Mutating an antibody against UPF0235 protein EYP99_04460

The binder, an antibody Fv, covered a patch of β-strands and neighbouring loops and helices on the archaeal UPF0235 protein EYP99_04460. All structures and effects below came from a prediction model, and real binding may differ.

Target sequence, possibly a single domain: MASRWLTEFDEGIFIVVNIQPGAKRSEVIGIEAWRDSLKVAVSARPIEGAANAELIALIADWAGVKRENVSFESGGKSRRKRMCIIGVSGEQIRALVEG

Starting Fv: VH: EVQLVESGGDLVKPGGSLKLSCAASGFTFDFILSSWVRQTPDKRLEWVATIFKGGTTKYYPDSVKGRFTISRDNAKNTLYLQMSSLKSEDSAMYYCARESQDSITPMHYWGQGTLVTVSA VL: DIVMTQSPSSLTVTAGEKVTMSCTSSQSLRIPGFDDNYLTWYQQKPGQPPKVLIYWGDNRDSGVPDRFTGSGSGTDFTLTISSVQAEDLAVYYCQNSNPSSSTFGGGTKLELK

In silico complex, binder last:
């Protein structure tokens, strides 16, 4: 597999997320090791942008940062997104995943 | 509504220095990515700098690296461009640009620009 | 730096016509691991700053009319205006919009007869 799901830089991290839309509730599920991505369920859908806004809010709450510290780097219309989180370390985020 | 207002453009001699400012207002959330883009008299656009919200991650093209410094003061909602060793090819309209409030569209907001002229 | 080449440099058309303009890059703009590209299209009307039309190759920014379509991938990109209107008179720019190293094309000027 070519890329890691988490990359660090001076101000935060980038993560690769794979979205499962149409779920009963929104939640971070965990790492899909074979995809090297964070699996995330979202409940919202069909109005343009609604799933993206829900995803930003969910990731911000999960990571313990304000919504303004979470953004997209890529992923457009795909269920696979690359997201930026400012103000956290890779250690903090790996700890959330490992429990 | 989001408004960006650039200032500090002036007429300077080659080798001179200027500091540009871009004041932002009307936003709900601070911008993660902020940039300066210039438009030369022949209407070509050139990216000159990008800075992340934390203020330490910065990028420049080779044409300005070492001469220009981007910075931001988040408490004042202001973006800066410190320019030194100015050359005639730096003459341009300088715009600041910032990403959309939903963090999806890069360079969604633009100011009206501030004019820099470098002439002997 | 990645060189961005736009063609044609200018177009003159009648309102209601379909317009297609080209942007090519010297290297692939595909985002590694994703289907998106670091390719942004802008419209600039006289006396105004640039306005984003299309981001990541084919995503229309909010408020942009659906007559504007971005397409292509890798090194070859196209902006299409399905039925040109009077307010579309502008210069159109493409951009390698990678935040770490960005370059713009030379522009395509659209004029109406």
């Amino acid at each position: 597999m070519a890329s890691r799901w988490l990359t660090e830089f001076d101000e935060g991290i980038f993560i690769v997320v794979n979205i499962q839309p149409g779920a009963k509730r929104s939640e971070v599920i965990g790492i899909e090791a074979w995809r090297d991505s964070l699996k995330v369920a979202v409940s919202a859908r069909p109005i343009e942008g609604a799933a993206n806004a829900e995803l930003i809010a969910l990731i911000a709450d999960w990571a313990g940062v304000k919504r303004e510290n979470v953004s997209f780097e890529s992923g457009g219309k795909s269920r696979r997104k690359r997201m930026c989180i400012i103000g956290v370390s890779g250690e903090q985020i790996r700890a959330l995943v490992e429990g | 509504e989001v408004q960006l207002v650039e200032s500090g453009g002036d007429l300077v001699k080659p080798g001179g220095s200027l500091k540009l400012s871009c004041a932002a207002s009307g936003f709900t959330f601070d911008f993660i990515l902020s940039s300066w883009v210039r438009q030369t008299p022949d209407k070509r656009l050139e990216w000159v700098a990008t800075i992340f919200k934390g203020g330490t991650t910065k990028y420049y093209p080779d044409s300005v690296k070492g001469r220009f410094t981007i910075s931001r003061d988040n408490a004042k909602n202001t973006l800066y461009l410190q320019m030194s060793s100015l050359k005639s090819e730096d003459s341009a309209m300088y715009y600041c640009a910032r990403e959309s409030q939903d963090s999806i569209t890069p360079m969604h907001y633009w100011g009206q620009g501030t004019l820099v002229t470098v002439s002997a | 730096d990645i060189v961005m080449t736009q063609s044609p440099s200018s177009l003159t058309v009648t309102a209601g016509e379909k317009v297609t303009m080209s942007c090519t890059s010297s290297q692939s703009l595909r985002i590694p691991g994703f289907d998106d590209n670091y390719l942004t299209w802008y419209q600039q009307k006289p006396g105004q700053p640039p306005k984003v039309l299309i981001y990541w190759g084919d995503n229309r920014d909010s408020g942009v009319p659906d007559r504007f379509t971005g397409s292509g991938s890798g090194t070859d990109f196209t902006l299409t205006i399905s039925s040109v209107q009077a307010e579309d008179l502008a210069v159109y720019y493409c951009q390698n919009s990678n935040p770490s190293s960005s370059t713009f094309g030379g522009g395509t000027k659209l004029e109406l007869k």

Binder residues are marked HC (heavy chain) or LC (light chain); unmarked residues belong to the target. Numbering is sequential along each chain. Each mutant was made from, and compared with, the running best, initially the starting Fv.

1. LC W56Y was predicted to be strongly deleterious. In CDR-L2, LC Trp56 had rested against Phe72, Glu73, Ser74 and Gly76; with tyrosine, the complex could not be modelled with confidence. The broad indole ring probably covered this strand and loop better than a smaller phenol could.

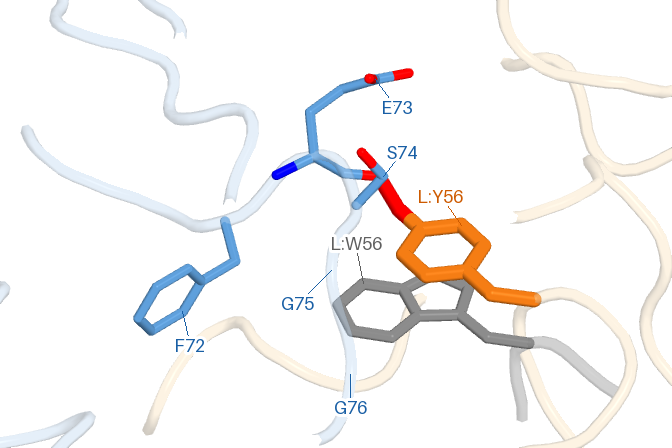
LC W56Y beside target Phe72 to Gly76, with the old side chain gray, the new one orange and target residues blue. These views use one predicted model apiece and draw its polar contacts as dashes; only those that persist from model to model count as bonds in the text.

2. HC I104M + LC S102G was predicted to improve binding and became the running best. In CDR-H3, HC Ile104 had touched Asn52 and Phe72. Methionine lay against Phe72, Glu73 and Cys84 and formed a main-chain hydrogen bond with Phe72, while HC Ser103 lost its own bond there and its contact with Ser71. HC Gln101 gained packing on Ile56 and bonds to the backbone of Arg67 and Val70. LC position 102, in CDR-L3, had no stable contact before or after. Flexible methionine may have helped reseat CDR-H3, but neither mutation was tested alone.

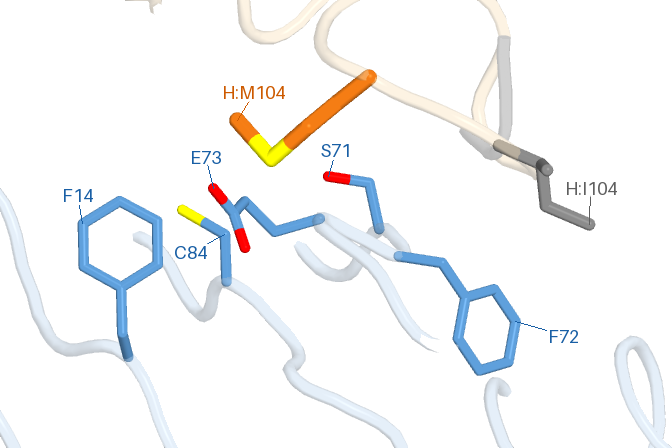
HC I104M with target Phe14, Ser71, Phe72, Glu73 and Cys84, the old binder superposed on the new pose.

3. LC D35E was predicted to be neutral and was not kept. Neither acid held a lasting contact from this CDR-L1 position, so the extra methylene apparently had nothing to reach.

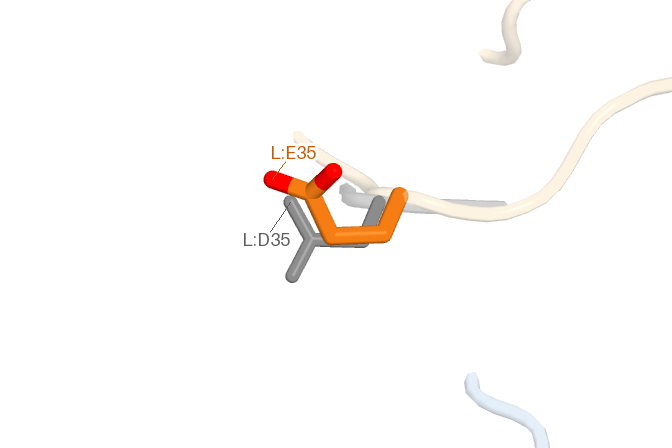
LC D35E, with no target residue near enough to draw.

4. With HC E99S, predicted affinity rose, and this mutant became the running best. HC Glu99, in CDR-H3, had only grazed Ser71, and serine made no persistent contact. HC Phe29 also lost its packing on Glu68, and HC Ile32 on Val70. These contacts did not explain the gain; perhaps it helped to remove a poorly partnered charge.

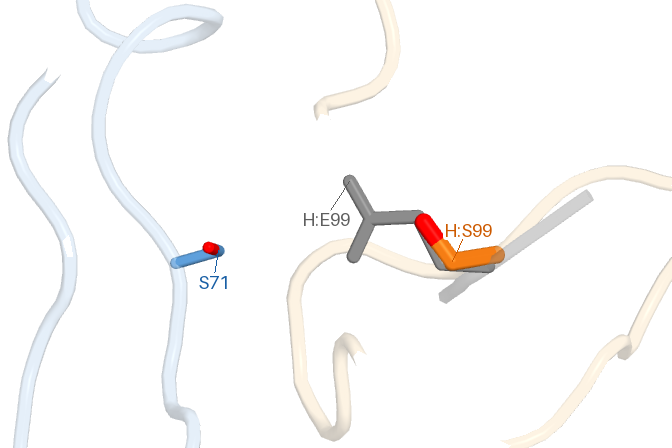
HC E99S near target Ser71.

5. LC I31F left predicted affinity about level and was set aside. In CDR-L1, LC Ile31 had leaned on Ser74, whereas phenylalanine met Glu73 and Arg82. LC Gly33 meanwhile lost its backbone bond to Arg80, so gains and losses may have cancelled.

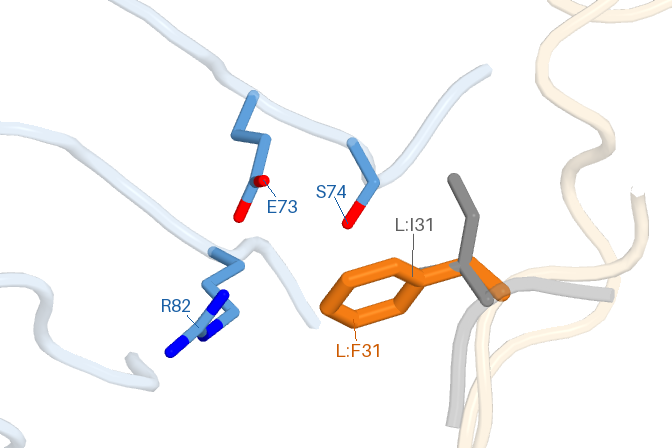
LC I31F with target Glu73, Ser74 and Arg82.

6. HC I32N + LC D36L was predicted to impair binding severely. HC Ile32, in CDR-H1, had packed against Asn69 and Ile86, and LC Asp36, in CDR-L1, had hydrogen-bonded to the backbone of Gly75 and Gly76. The mutant gave no reliable binding geometry. Asparagine is a poor partner for isoleucine, and leucine's side chain cannot hydrogen-bond, so either mismatch could have been responsible.

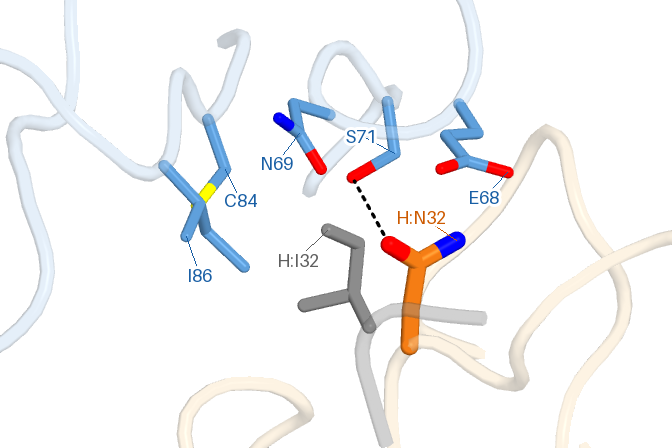
HC I32N with target Glu68, Asn69, Ser71, Cys84 and Ile86.

7. HC K53L was predicted to be harmless, though not helpful enough to keep. HC Lys53, in CDR-H2, had hydrogen-bonded to Asn69; leucine packed against Glu68 and Asn69 instead. HC Phe29 regained Glu68, HC Ile32 reached Ser71, and HC Gln101 traded packing on Ser71 for a backbone bond. The lysine's bond seemed replaceable.

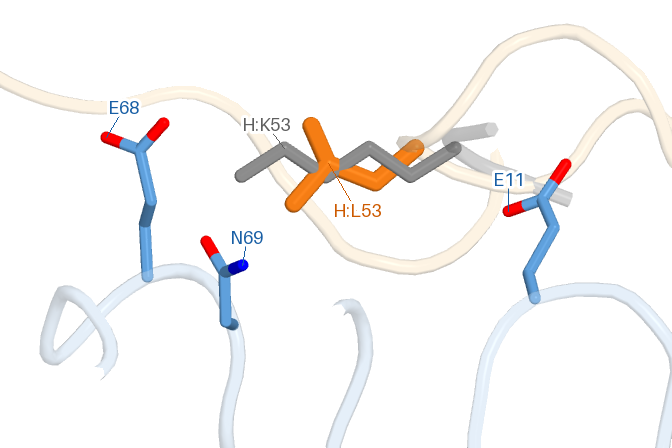
HC K53L with target Glu11, Glu68 and Asn69.

8. HC T57R made little difference to predicted affinity and was dropped. Like threonine, arginine bonded to Glu11 through its CDR-H2 backbone, but it added packing on Asp10 and Glu11 and a salt bridge to Asp10. Exposed ion pairs often gain little over solvation by water, which may have applied here.

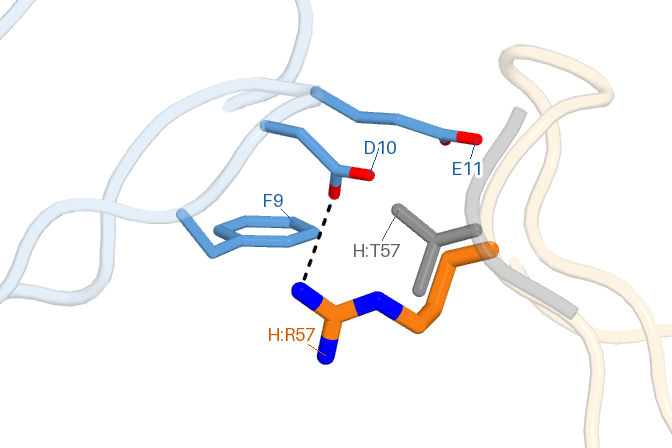
HC T57R with target Phe9, Asp10 and Glu11.

9. HC D102E was predicted to be neutral, leaving the running best unchanged. HC Asp102, in CDR-H3, had brushed Asn52, Ile56 and Phe72; glutamate brushed only Phe72, and LC Phe34 lost contact with Gly75. Neither acid appeared to contribute much.

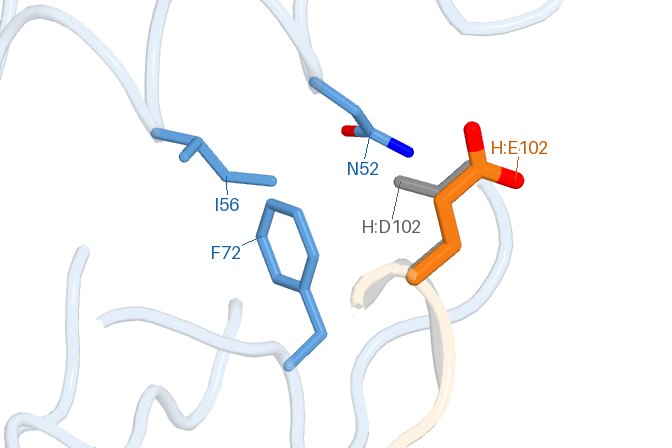
HC D102E with target Asn52, Ile56 and Phe72.

10. Predicted affinity fell sharply with HC M104R + LC G33A. In the running best, HC Met104 lay among Phe14, Phe72, Glu73 and Cys84 and bonded to the Phe72 backbone. Arginine held none of these contacts, and HC Gln101 lost packing on Ile56 and Ser71 and its bond to Val70. LC Ala33 only skimmed Ser3 and Arg80, lacking the glycine's backbone bond to Arg80. A charge probably suited the largely nonpolar methionine site poorly, although the alanine may have contributed.

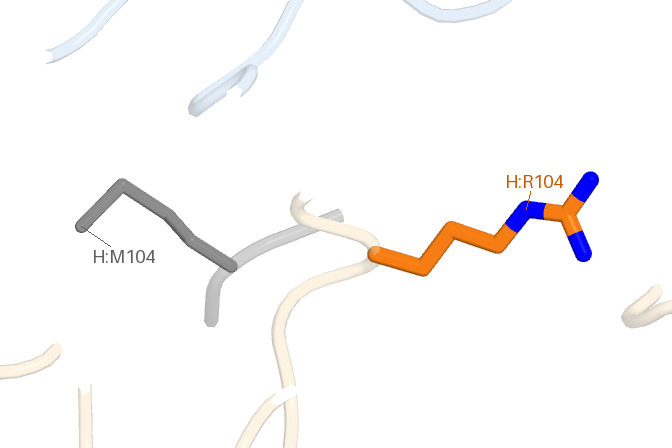
HC M104R, with the old binder superposed on the new pose and no target residue within drawing range.

11. HC T57Y + LC Y38G was predicted to be very harmful. HC Tyr57 retained the backbone bond to Glu11 and added packing on Phe9 and Asp10. LC Tyr38, in CDR-L1, had packed against Glu73 and hydrogen-bonded to it; glycine did neither. Since HC position 57 had tolerated bulky arginine, losing LC Tyr38 was the likelier, though unproven, cause.

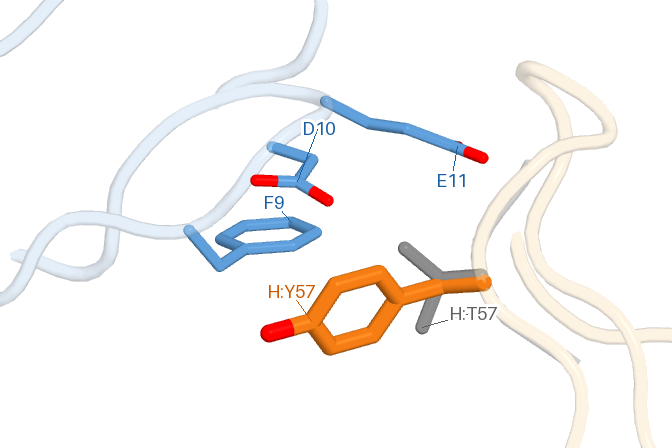
HC T57Y with target Phe9, Asp10 and Glu11.

12. HC G54Y was predicted to be neutral and was not carried forward. Tyrosine preserved this CDR-H2 position's backbone bond to Glu11, packed on Glu11, Ile86 and Gly87, and hydrogen-bonded to Asn69. HC Phe52 and HC Lys53 also gained contacts with Glu11. Why this richer interface brought no advantage was unclear.

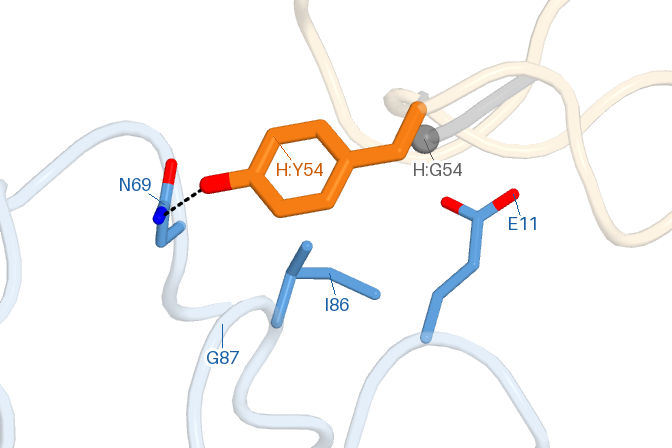
HC G54Y with target Glu11, Asn69, Ile86 and Gly87.

13. HC K53Y + HC G55E was predicted to impair binding greatly. HC Tyr53 rested on Glu68 without the lysine's bond to Asn69. HC Glu55 scarcely reached Glu11, losing the glycine's backbone bond, although HC Thr57 gained a bond to that residue. Leucine had been tolerated at HC position 53, so suspicion fell on the new acid beside Glu11, but the tyrosine could not be excluded.

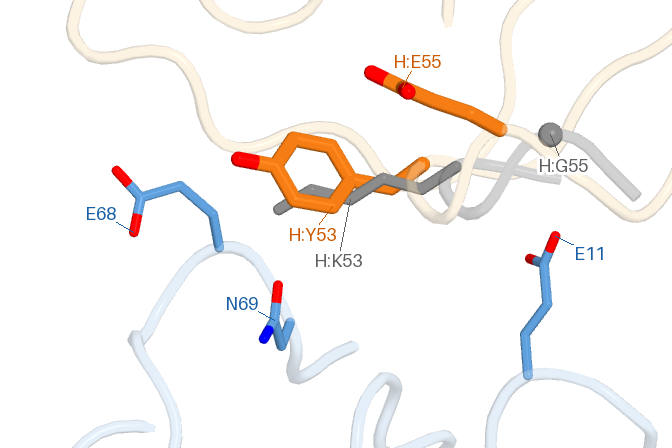
HC K53Y + HC G55E with target Glu11, Glu68 and Asn69.

14. Predicted affinity hardly moved with LC I31K, which was not retained. Lysine kept the isoleucine's packing on Ser74 and bonded to the Glu73 backbone, while LC Trp56 lost its bond there. HC Met104 lost packing on Phe72, and HC Phe29 regained Glu68. Having accepted aliphatic, aromatic and charged residues, LC position 31 looked permissive.

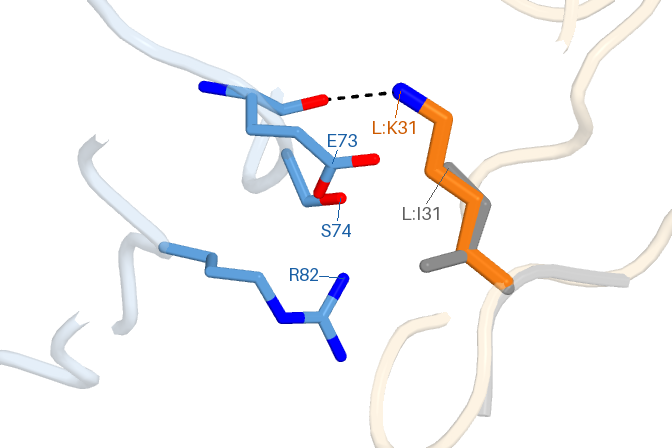
LC I31K with target Glu73, Ser74 and Arg82.

15. LC P32N was predicted to be neutral and was discarded. Neither residue engaged the target consistently, and CDR-L1 apparently did not need proline's rigidity here.

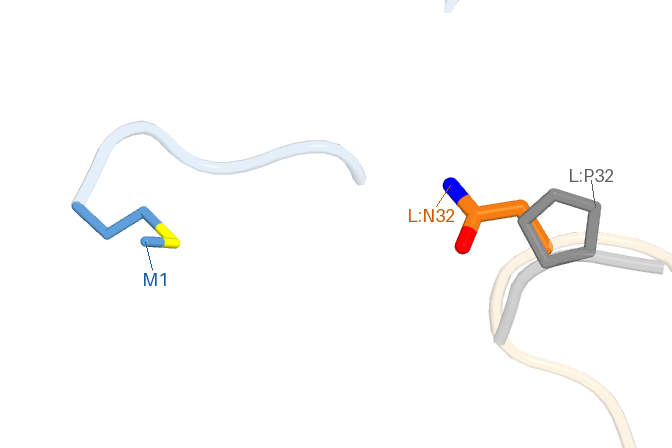
LC P32N near target Met1.

16. HC D102N + LC D36T was predicted to be neither beneficial nor deleterious, and the running best stood. HC Asn102, like the aspartate, made only glancing contacts, with Ile56 and Phe72. LC Thr36 exchanged the aspartate's bonds to Gly75 and Gly76 for one to Ser74, and LC Trp56 replaced LC Phe34 against Gly75. A small polar side chain seemed sufficient here, even without a charge.

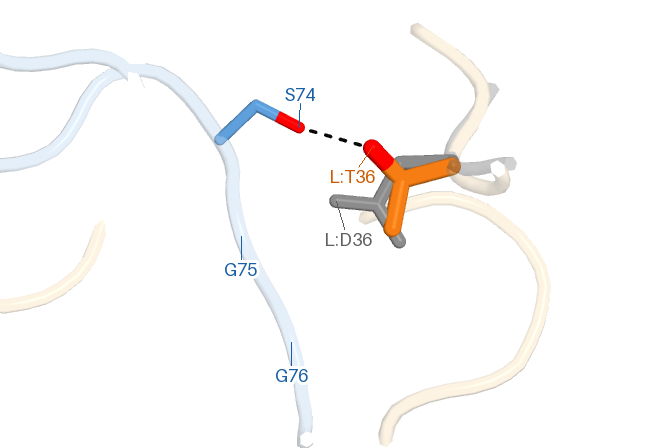
LC D36T with target Ser74, Gly75 and Gly76.

The overall best was mutant 4, carrying HC E99S + HC I104M + LC S102G. Its interface was modelled with confidence, and it was predicted to bind far better than the starting Fv.

Final Fv: VH: EVQLVESGGDLVKPGGSLKLSCAASGFTFDFILSSWVRQTPDKRLEWVATIFKGGTTKYYPDSVKGRFTISRDNAKNTLYLQMSSLKSEDSAMYYCARSSQDSMTPMHYWGQGTLVTVSA VL: DIVMTQSPSSLTVTAGEKVTMSCTSSQSLRIPGFDDNYLTWYQQKPGQPPKVLIYWGDNRDSGVPDRFTGSGSGTDFTLTISSVQAEDLAVYYCQNSNPSSGTFGGGTKLELK

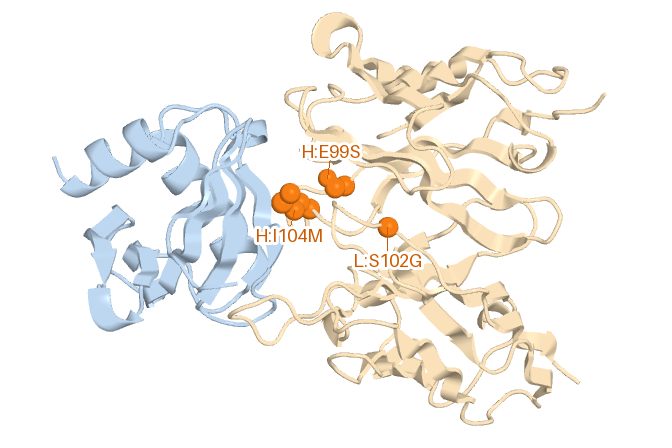
The final complex, with the target pale blue, the binder pale orange and side chains that differ from the start as orange spheres.

The predictions favored a binder anchored along the strand from Val70 to Ser74. HC Gln101 and HC Met104 supplied hydrogen bonds to its backbone, with methionine's flexible, nonpolar side chain lying between Phe14, Phe72 and Cys84. LC Trp56 provided a broad ring over Phe72 to Gly76, and LC Tyr38 a ring and hydroxyl for Glu73. Around them, the favored arrangement had hydrophobic HC Ile32 against Ile86, a small polar residue at LC position 36, and the backbone of HC Gly54 to HC Thr57 bonded to Glu11. LC Phe34 covered Val16 and Arg80 to Arg82 but was never varied.

The clearest things to avoid were tyrosine at LC position 56 and a return to glutamate at HC position 99. On evidence from paired mutations only, the predictions also argued against arginine at HC position 104, asparagine at HC position 32, leucine at LC position 36, removal of LC Tyr38, and an acid at HC position 55. Extra contacts from HC positions 54 and 57 brought no predicted benefit.